Student: The target is a DUF3168 domain-containing protein from Rhodobacterales, with this sequence: MADGYVTATMAGLIAALLADPGVTGIVGDRVVDEPGEGIGFPYIRLGRLEPVADDTDGTLGALVQAGLVVHSRPGQSGGRVEAARICEAIQAGLHRSETLICDGFTVVDVEVQTWAVDRARDGKSYEGRVALTVRLSA

The starting minibinder is: QALSVEERAERLARRMRARLARDEGLSAAARRIFALFERMRRNSPRGQLSYYTLAAFELLYRRFFSQ

This is the structural model for those sequences.
Amino acid sequence: MADGYVTATMAGLIAALLADPGVTGIVGDRVVDEPGEGIGFPYIRLGRLEPVADDTDGTLGALVQAGLVVHSRPGQSGGRVEAARICEAIQAGLHRSETLICDGFTVVDVEVQTWAVDRARDGKSYEGRVALTVRLSA
Amino acid sequence: QALSVEERAERLARRMRARLARDEGLSAAARRIFALFERMRRNSPRGQLSYYTLAAFELLYRRFFSQ
């Protein structure tokens, strides 16, 4: 298993989202690996990332299974729409991205596999969860 | 040498400012990335970005500020 796939993917995903006006137009600069105490809504955080070895034809590689989590607190008049719009923006920016850079690796493919929005356990916010894969070769 | 996240962020900020001061041809995207970087630094506790956020801006520098 080659080292550094997860670190490179975390930085790459944050960079790609911050570079995307469709995303930042909704969340501003609130794209983080871990939210601080005072982070405002809406925001995107990294979820779980898991590398799976994907060596081919003498080349080291990995398929990184990654989650992004959208947090939205729309207030009285809102519902799941804001979280869904953010998930759609993430999909538009990342699915088959040609601009994602994972330092030290070649990005072979980026696939947004699915997303869903659910009411959070706090009853006050919505969570959008985007599942994607990033295929890297060394 | 392993520079701290804070030291790397200050170096990156200096590089961005130098390019902005010298290169009137920088894209609107590059200027927006600088504004985001400075805003996130200002809003971070004690001015400290996470390792991954800083690494992300180092990538954005290479993409939008290096020609």
């Amino acid at each position: 298993m080659a080292d550094g796939y997860v670190t490179a993917t975390m930085a790459g995903l944050i960079a790609a989202l911050l570079a995307d006006p469709g995303v930042t137009g909704i969340v501003g600069d609130r794209v983080v690996d871990e939210p601080g105490e005072g982070i405002g809504f809406p925001y995107i955080r990294l979820g779980r990332l898991e590398p799976v070895a994907d060596d081919t034809d003498g080349t080291l590689g990995a398929l990184v299974q990654a989650g992004l989590v959208v947090h939205s607190r729309p207030g009285q008049s809102g519902g799941r729409v804001e979280a869904a719009r953010i998930c759609e923006a993430i999909q538009a920016g990342l699915h088959r991205s040609e601009t994602l850079i994972c330092d030290g690796f070649t990005v072979v493919d980026v696939e947004v596999q699915t997303w869903a929005v659910d009411r959070a356990r706090d009853g006050k916010s919505y969570e959008g969860r985007v599942a994607l894969t990033v295929r890297l070769s060394a | 040498q392993a520079l701290s996240v804070e030291e790397r962020a200050e170096r990156l900020a200096r590089r961005m400012r130098a390019r902005l001061a010298r290169d009137e041809g920088l894209s609107a995207a590059a200027r927006r990335i600088f504004a985001l970087f400075e805003r996130m630094r200002r809003n971070s506790p004690r001015g400290q970005l996470s390792y991954y956020t800083l690494a992300a801006f180092e990538l954005l520098y290479r993409r939008f500020f290096s020609q």

Tutor: All structures and binding changes here are computer predictions, not laboratory measurements.

Student: After the substitutions N43K and Y52D in the binder, does binding go down?

Tutor: Yes, it is predicted to fall sharply. The binder's Tyr52, on helix 3, rests against the target's Thr7, Met10 and Asp33, while Asn43, on helix 2, only grazes target Asp29. The variant has no reliable bound structure. Aspartate probably removes useful packing and repels Asp33, though Lys43 may contribute too.

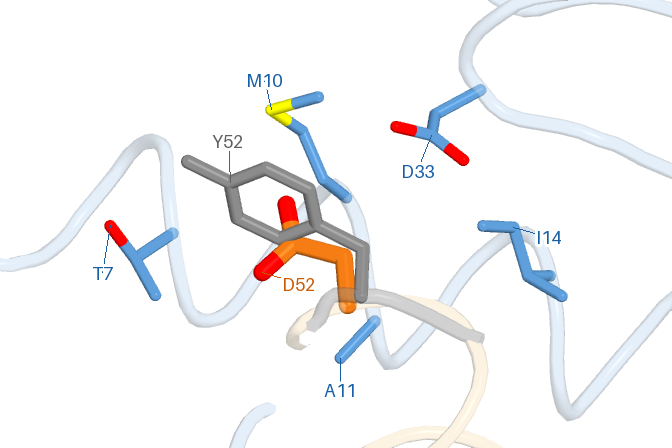
Y52D is laid onto the earlier pose near target Thr7, Met10 and Asp33, with the old side chain gray, the new one orange and target residues blue. Throughout, dashed lines are the polar contacts of just the one model drawn; the description keeps to bonds found in a majority of the models.

Student: With Y52D and F64E, does the binder hold on more or less avidly?

Tutor: Far less avidly, the prediction suggests, and its placement is uncertain. Besides losing Tyr52, it loses Phe64, which lies against target Ala19. Both aromatic rings give way to acids, which are costly to bury against nonpolar surface.

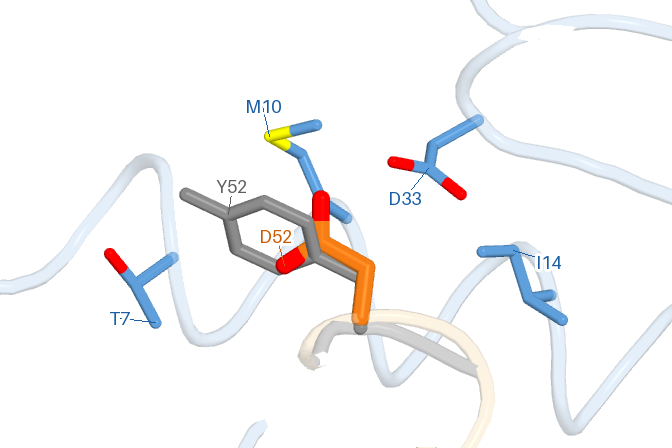
Y52D is overlaid on the earlier pose beside target Thr7, Met10, Ile14 and Asp33.

Student: True or false: the variant with R32Y and R63Y would outperform the baseline.

Tutor: False, it is expected to underperform badly. The binder's Arg32 hydrogen-bonds to target Thr24 and the backbone of Leu18 and Ala19, and its Arg63 leans on target Thr99. Tyrosine may lack the reach and hydrogen-bond donors to stand in, but no dependable complex emerges to show which change matters.

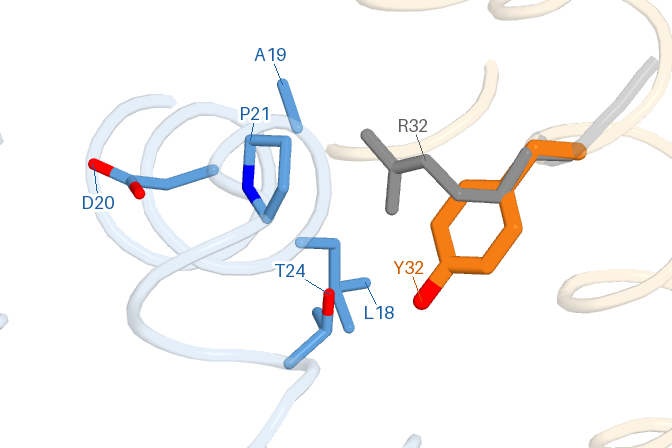
R32Y is laid onto the earlier pose near target Leu18, Ala19, Pro21 and Thr24.

Student: Do N43Y and L60Y lower binding?

Tutor: Yes, predicted binding drops steeply. The binder's Asn43 hardly meets the target, but Leu60 sits against Ala15 on a target helix. A tyrosine ring may be too large there, although the variant's position is too uncertain to confirm a clash.

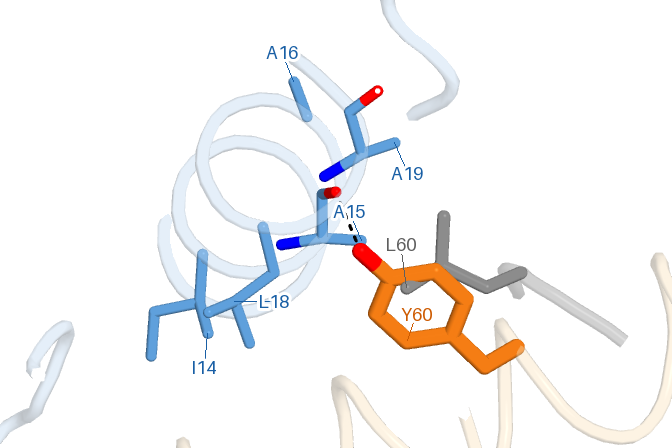
L60Y is shown with target Ile14, Ala15, Leu18 and Ala19.

Student: Is binding more or less avid after Y52N and L60Y?

Tutor: Much less avid in the prediction, with no trustworthy binding mode. Asparagine is neutral, but too short to cover target Thr7 and Met10 as Tyr52 does. Since Tyr60 is also present, we cannot tell how much that lost packing costs.

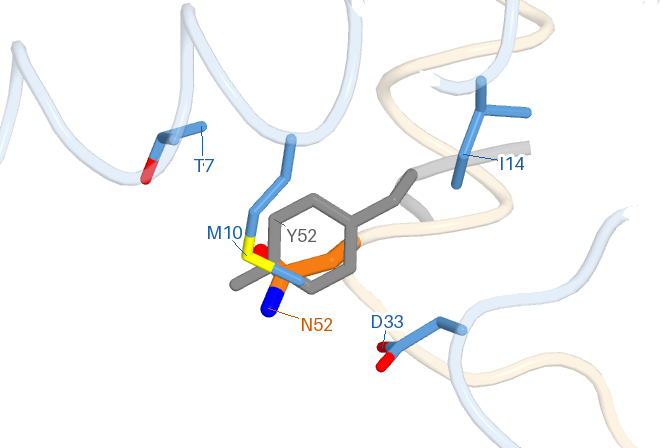
Y52N appears beside target Thr7, Met10, Ile14 and Asp33.

Student: True or false: R39Y with R62W would beat the baseline.

Tutor: False, it is predicted to fall far behind. The binder's Arg39 forms a salt bridge with target Asp29, albeit close to the positive Arg30, and its Arg62 pairs with target Asp103. Aromatic rings can replace neither charge, which may be why the variant finds no convincing fit.

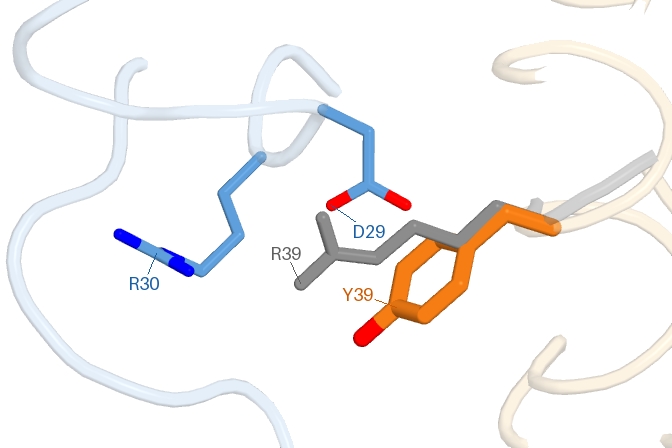
R39Y is overlaid on the earlier pose next to target Asp29 and Arg30.

Student: After S44V and L59I, does binding go down?

Tutor: No, it is predicted to go up instead, and this becomes the baseline. Binder position 44, in a loop, makes no lasting target contact either way. Ile59 keeps leucine's contacts with target Ala11 and Ala15 but trades Asp103 for Ile101, a better chemical match for a hydrophobic side chain. The binder's Leu36 also reaches Thr24, Leu60 reaches Ala19, and Met40 gains a backbone hydrogen bond to Asp29. The helices may seat better, but neither substitution can take sole credit.

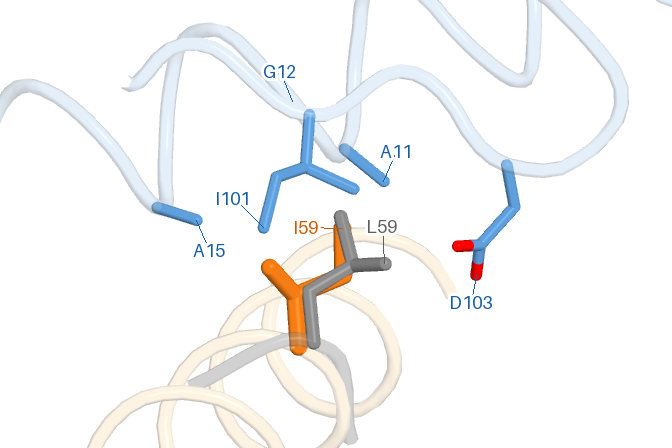
L59I is shown among target Ala11, Ala15, Ile101 and Asp103.

Student: With M40A and S66L, is binding more or less avid?

Tutor: Apparently neither; predicted binding looks unchanged, so the baseline stays. Like methionine, the binder's Ala40 touches target Asp29 and makes the backbone hydrogen bond, suggesting that a long side chain is unnecessary. Position 66 stays off the interface, and binder Arg39 regains a salt bridge to Asp29 without an overall benefit.

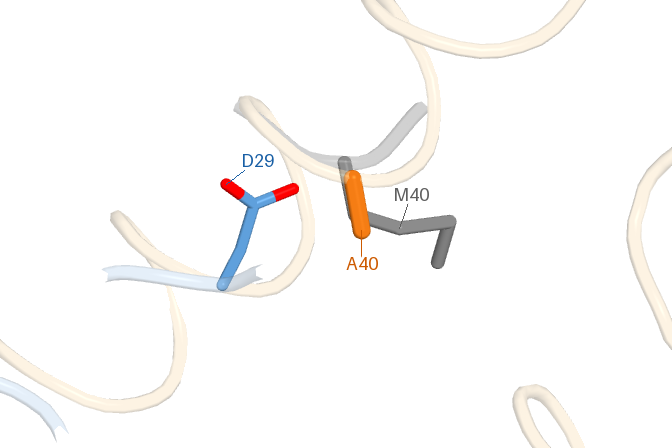
M40A is shown beside target Asp29.

Student: True or false: the variant with M40F and A56L would outperform the baseline.

Tutor: False, its computed binding is far worse, with no reliable placement. The binder's Ala56 fits against target Ile14 and Ala15, where leucine could wedge the helices apart. Phe40 might also be too bulky or rigid beside target Asp29.

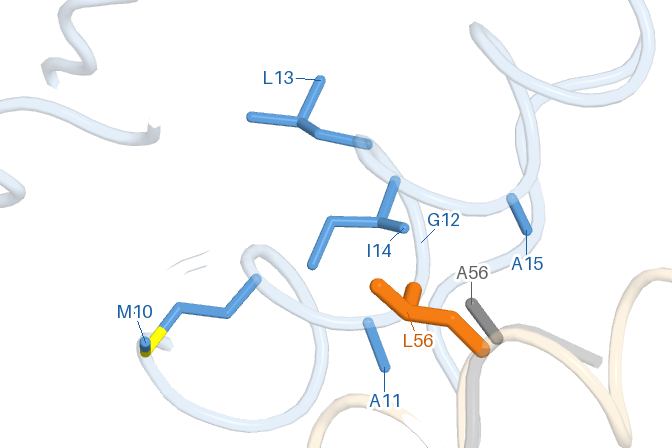
A56L is laid onto the earlier pose near target Ala11, Ile14 and Ala15.

Student: Does binding decline with L60V and F64R?

Tutor: Yes, a large decline is predicted, and the complex is poorly defined. In the baseline, Leu60 spans target Ala15, Leu18 and Ala19, and Phe64 also covers Ala19. Valine shortens that reach while arginine brings charge to a nonpolar patch, so either could be responsible.

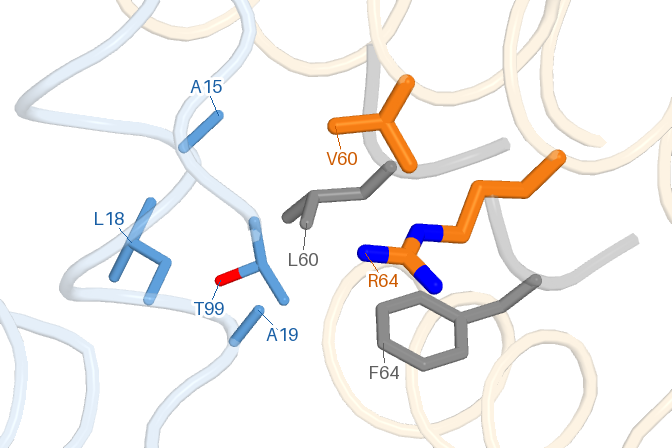
L60V and F64R are shown with target Ala15, Leu18, Ala19 and Thr99.

Student: After I59L and L60D, does it bind more or less avidly?

Tutor: Much less avidly, by prediction. The binder's Leu59 swaps target Ile101 for Asp103 again. Asp60 keeps only Ala15, losing Leu18 and Ala19, and a new contact from binder Ile33 to Ala19 does not compensate. The starting design accommodates Leu59, so I suspect mainly the charge at 60.

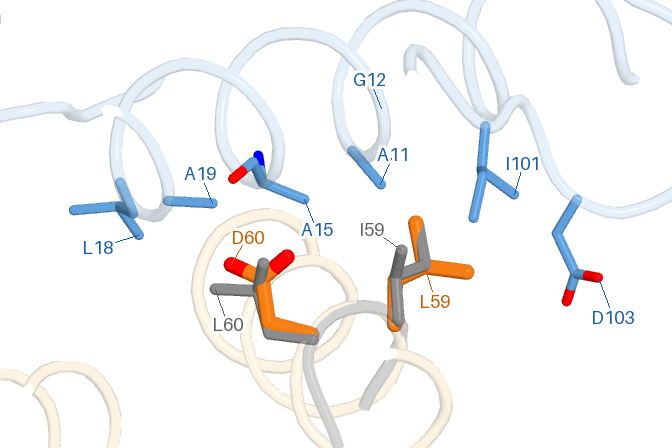
I59L and L60D appear near target Ala15, Leu18, Ala19, Ile101 and Asp103.

Student: True or false: T53F with I59H would do better than the baseline.

Tutor: False, it is expected to do far worse. The binder's Thr53 only brushes target Ile14, Val31 and Asp33, whereas Phe53 presses on Asp33. His59 keeps Ala11 but leaves Ala15 and Ile101 for Thr7. The whole binder shifts: Leu60 meets Ala11, Arg32 loses Pro21, and Leu36 loses Thr24 and Asp29. Either new ring could be displacing it.

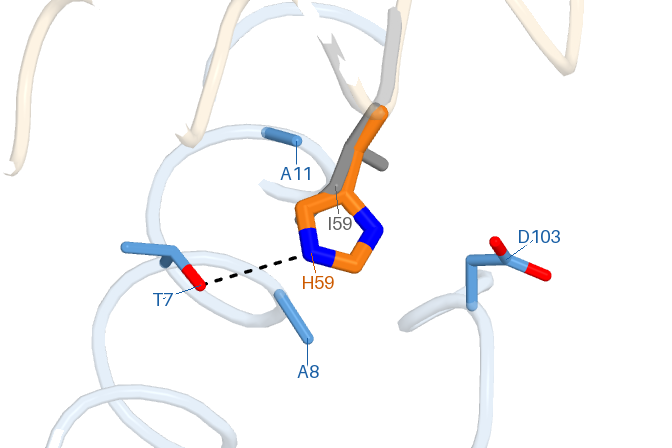
I59H is shown with the old binder laid onto the new pose, near target Thr7, Ala8, Ala11 and Asp103.

Student: Do I33L and L36A weaken binding?

Tutor: No, predicted binding stays level, and the baseline stands. The binder's Leu33 settles against target Leu18, which isoleucine merely skims, while Ala36 keeps Asp29 but loses Thr24. Other gains, including Arg39's salt bridge to target Asp29, come with losses, including Met40's backbone hydrogen bond. They may simply cancel.

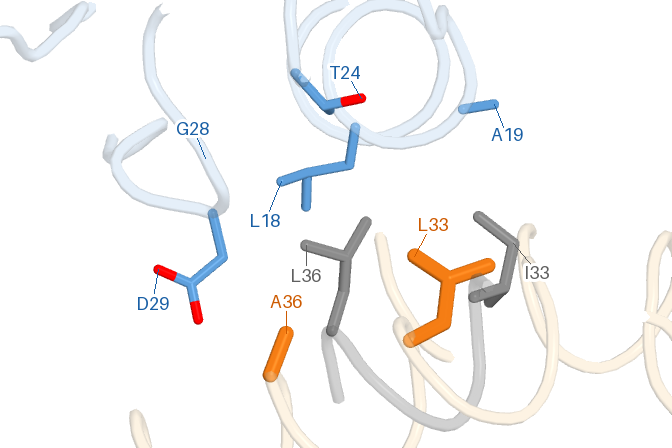
L36A and I33L are shown with target Leu18, Ala19, Thr24 and Asp29.

Student: With R39K and A56L, is binding more or less avid?

Tutor: Far less avid, it seems from the prediction, which yields no dependable complex. Lysine preserves the binder's positive charge beside target Asp29, a fairly mild change. Leu56 appears in a second large loss, which strengthens the suspicion of crowding against target Ile14 and Ala15 without proving it.

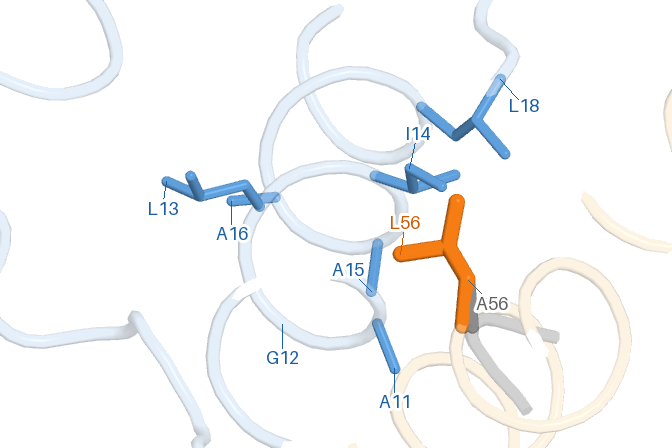
A56L is overlaid on the earlier pose beside target Ala11, Ile14, Ala15 and Leu18.

Student: True or false: the variant with R39S and N43R would outperform the baseline.

Tutor: True, it is predicted to outperform it, and both substitutions carry forward. The binder's Arg39 simply lies against target Asp29 in the baseline, whereas Ser39 also hydrogen-bonds to it. One helical turn along, Arg43 turns asparagine's glancing contact into a salt bridge and a hydrogen bond to Asp29's backbone, and rests against target Arg30. Binder Leu36 also picks up Gly28. The positive charge seems better placed at 43, though the two effects cannot be separated.

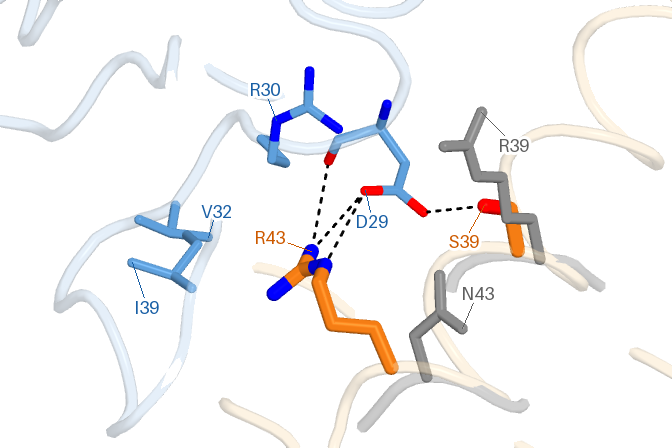
N43R and R39S are shown with target Asp29, Arg30, Val32 and Ile39.

Student: After F37L and A55L, does binding go down?

Tutor: No, it stays level in the prediction, so neither is kept. Binder position 37 has no regular target contact before or after. Leu55 lies against target Ala11, which alanine scarcely reaches. However, binder Leu36 exchanges Thr24 and Gly28 for Leu18, and Arg43 loses its contact with Arg30, perhaps offsetting the gain.

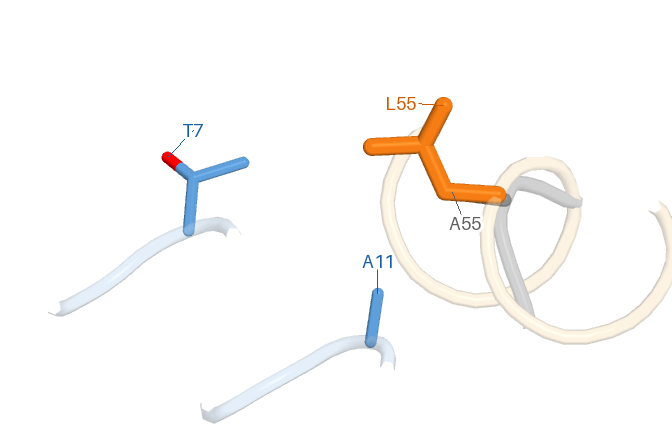
A55L is shown near target Thr7 and Ala11.

Student: With R15A and A55L, does it bind more or less avidly?

Tutor: Apparently neither; computed binding is about the same. Binder position 15, on helix 1, makes no sustained target contact. Leu55 again meets target Ala11, as now does binder Ala56, and Ile59 touches Asp103. But Leu36 loses Gly28 and Arg43 slips off Arg30. Position 55 seems to have room for leucine without profiting from it.

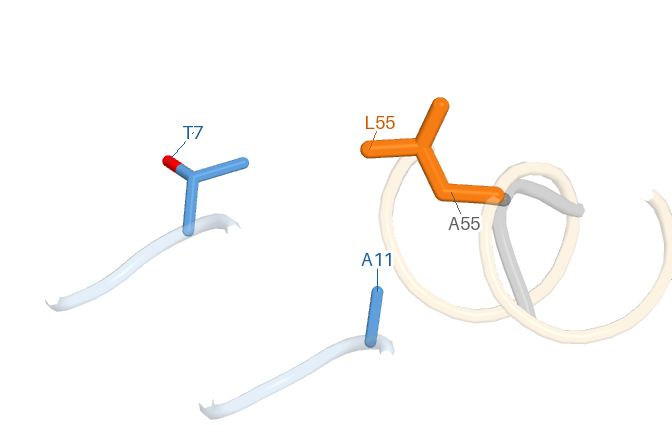
A55L appears beside target Thr7 and Ala11.

Student: Which design comes out best overall?

Tutor: The one carrying R39S, N43R, S44V and L59I, which has a confidently modelled interface and is predicted to bind better than the start: QALSVEERAERLARRMRARLARDEGLSAAARRIFALFESMRRRVPRGQLSYYTLAAFEILYRRFFSQ

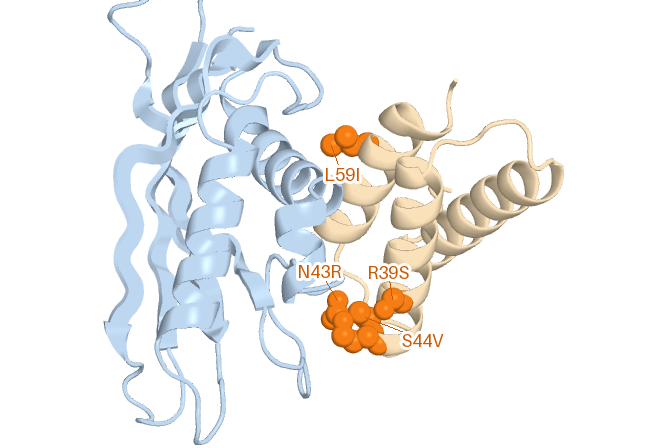
The whole final complex is shown with the target pale blue, the binder pale orange and side chains that differ from the start as orange spheres.

Student: What does this target want from a binder?

Tutor: The predictions favor a closely fitted, mostly hydrophobic face on binder helix 3. That means an aromatic Tyr52 over target Thr7 and Met10, a small Ala56 against Ile14 and Ala15, Ile59 reaching Ile101, and Phe57, Leu60 and Phe64 covering Leu18 and Ala19.

They also favor polar partners for the target's acidic loop residues: binder Ser39, Arg43 and the backbone at 40 for Asp29, Ser50 for Asp33, and Arg62 for Asp103. At the edges, binder Arg32 and Arg63 lie against target Pro21 and Thr99. Binder positions 36 and 40 accept alanine, and 55 accepts leucine, without a predicted gain.

Because the substitutions come in pairs, the warnings are inferences. The predictions argue against short polar residues at 52, extra bulk at 56, a larger, smaller or charged residue at 60, and charge at 64. They also discourage putting rings at 53 and 59 together, or replacing the interface arginines with aromatics.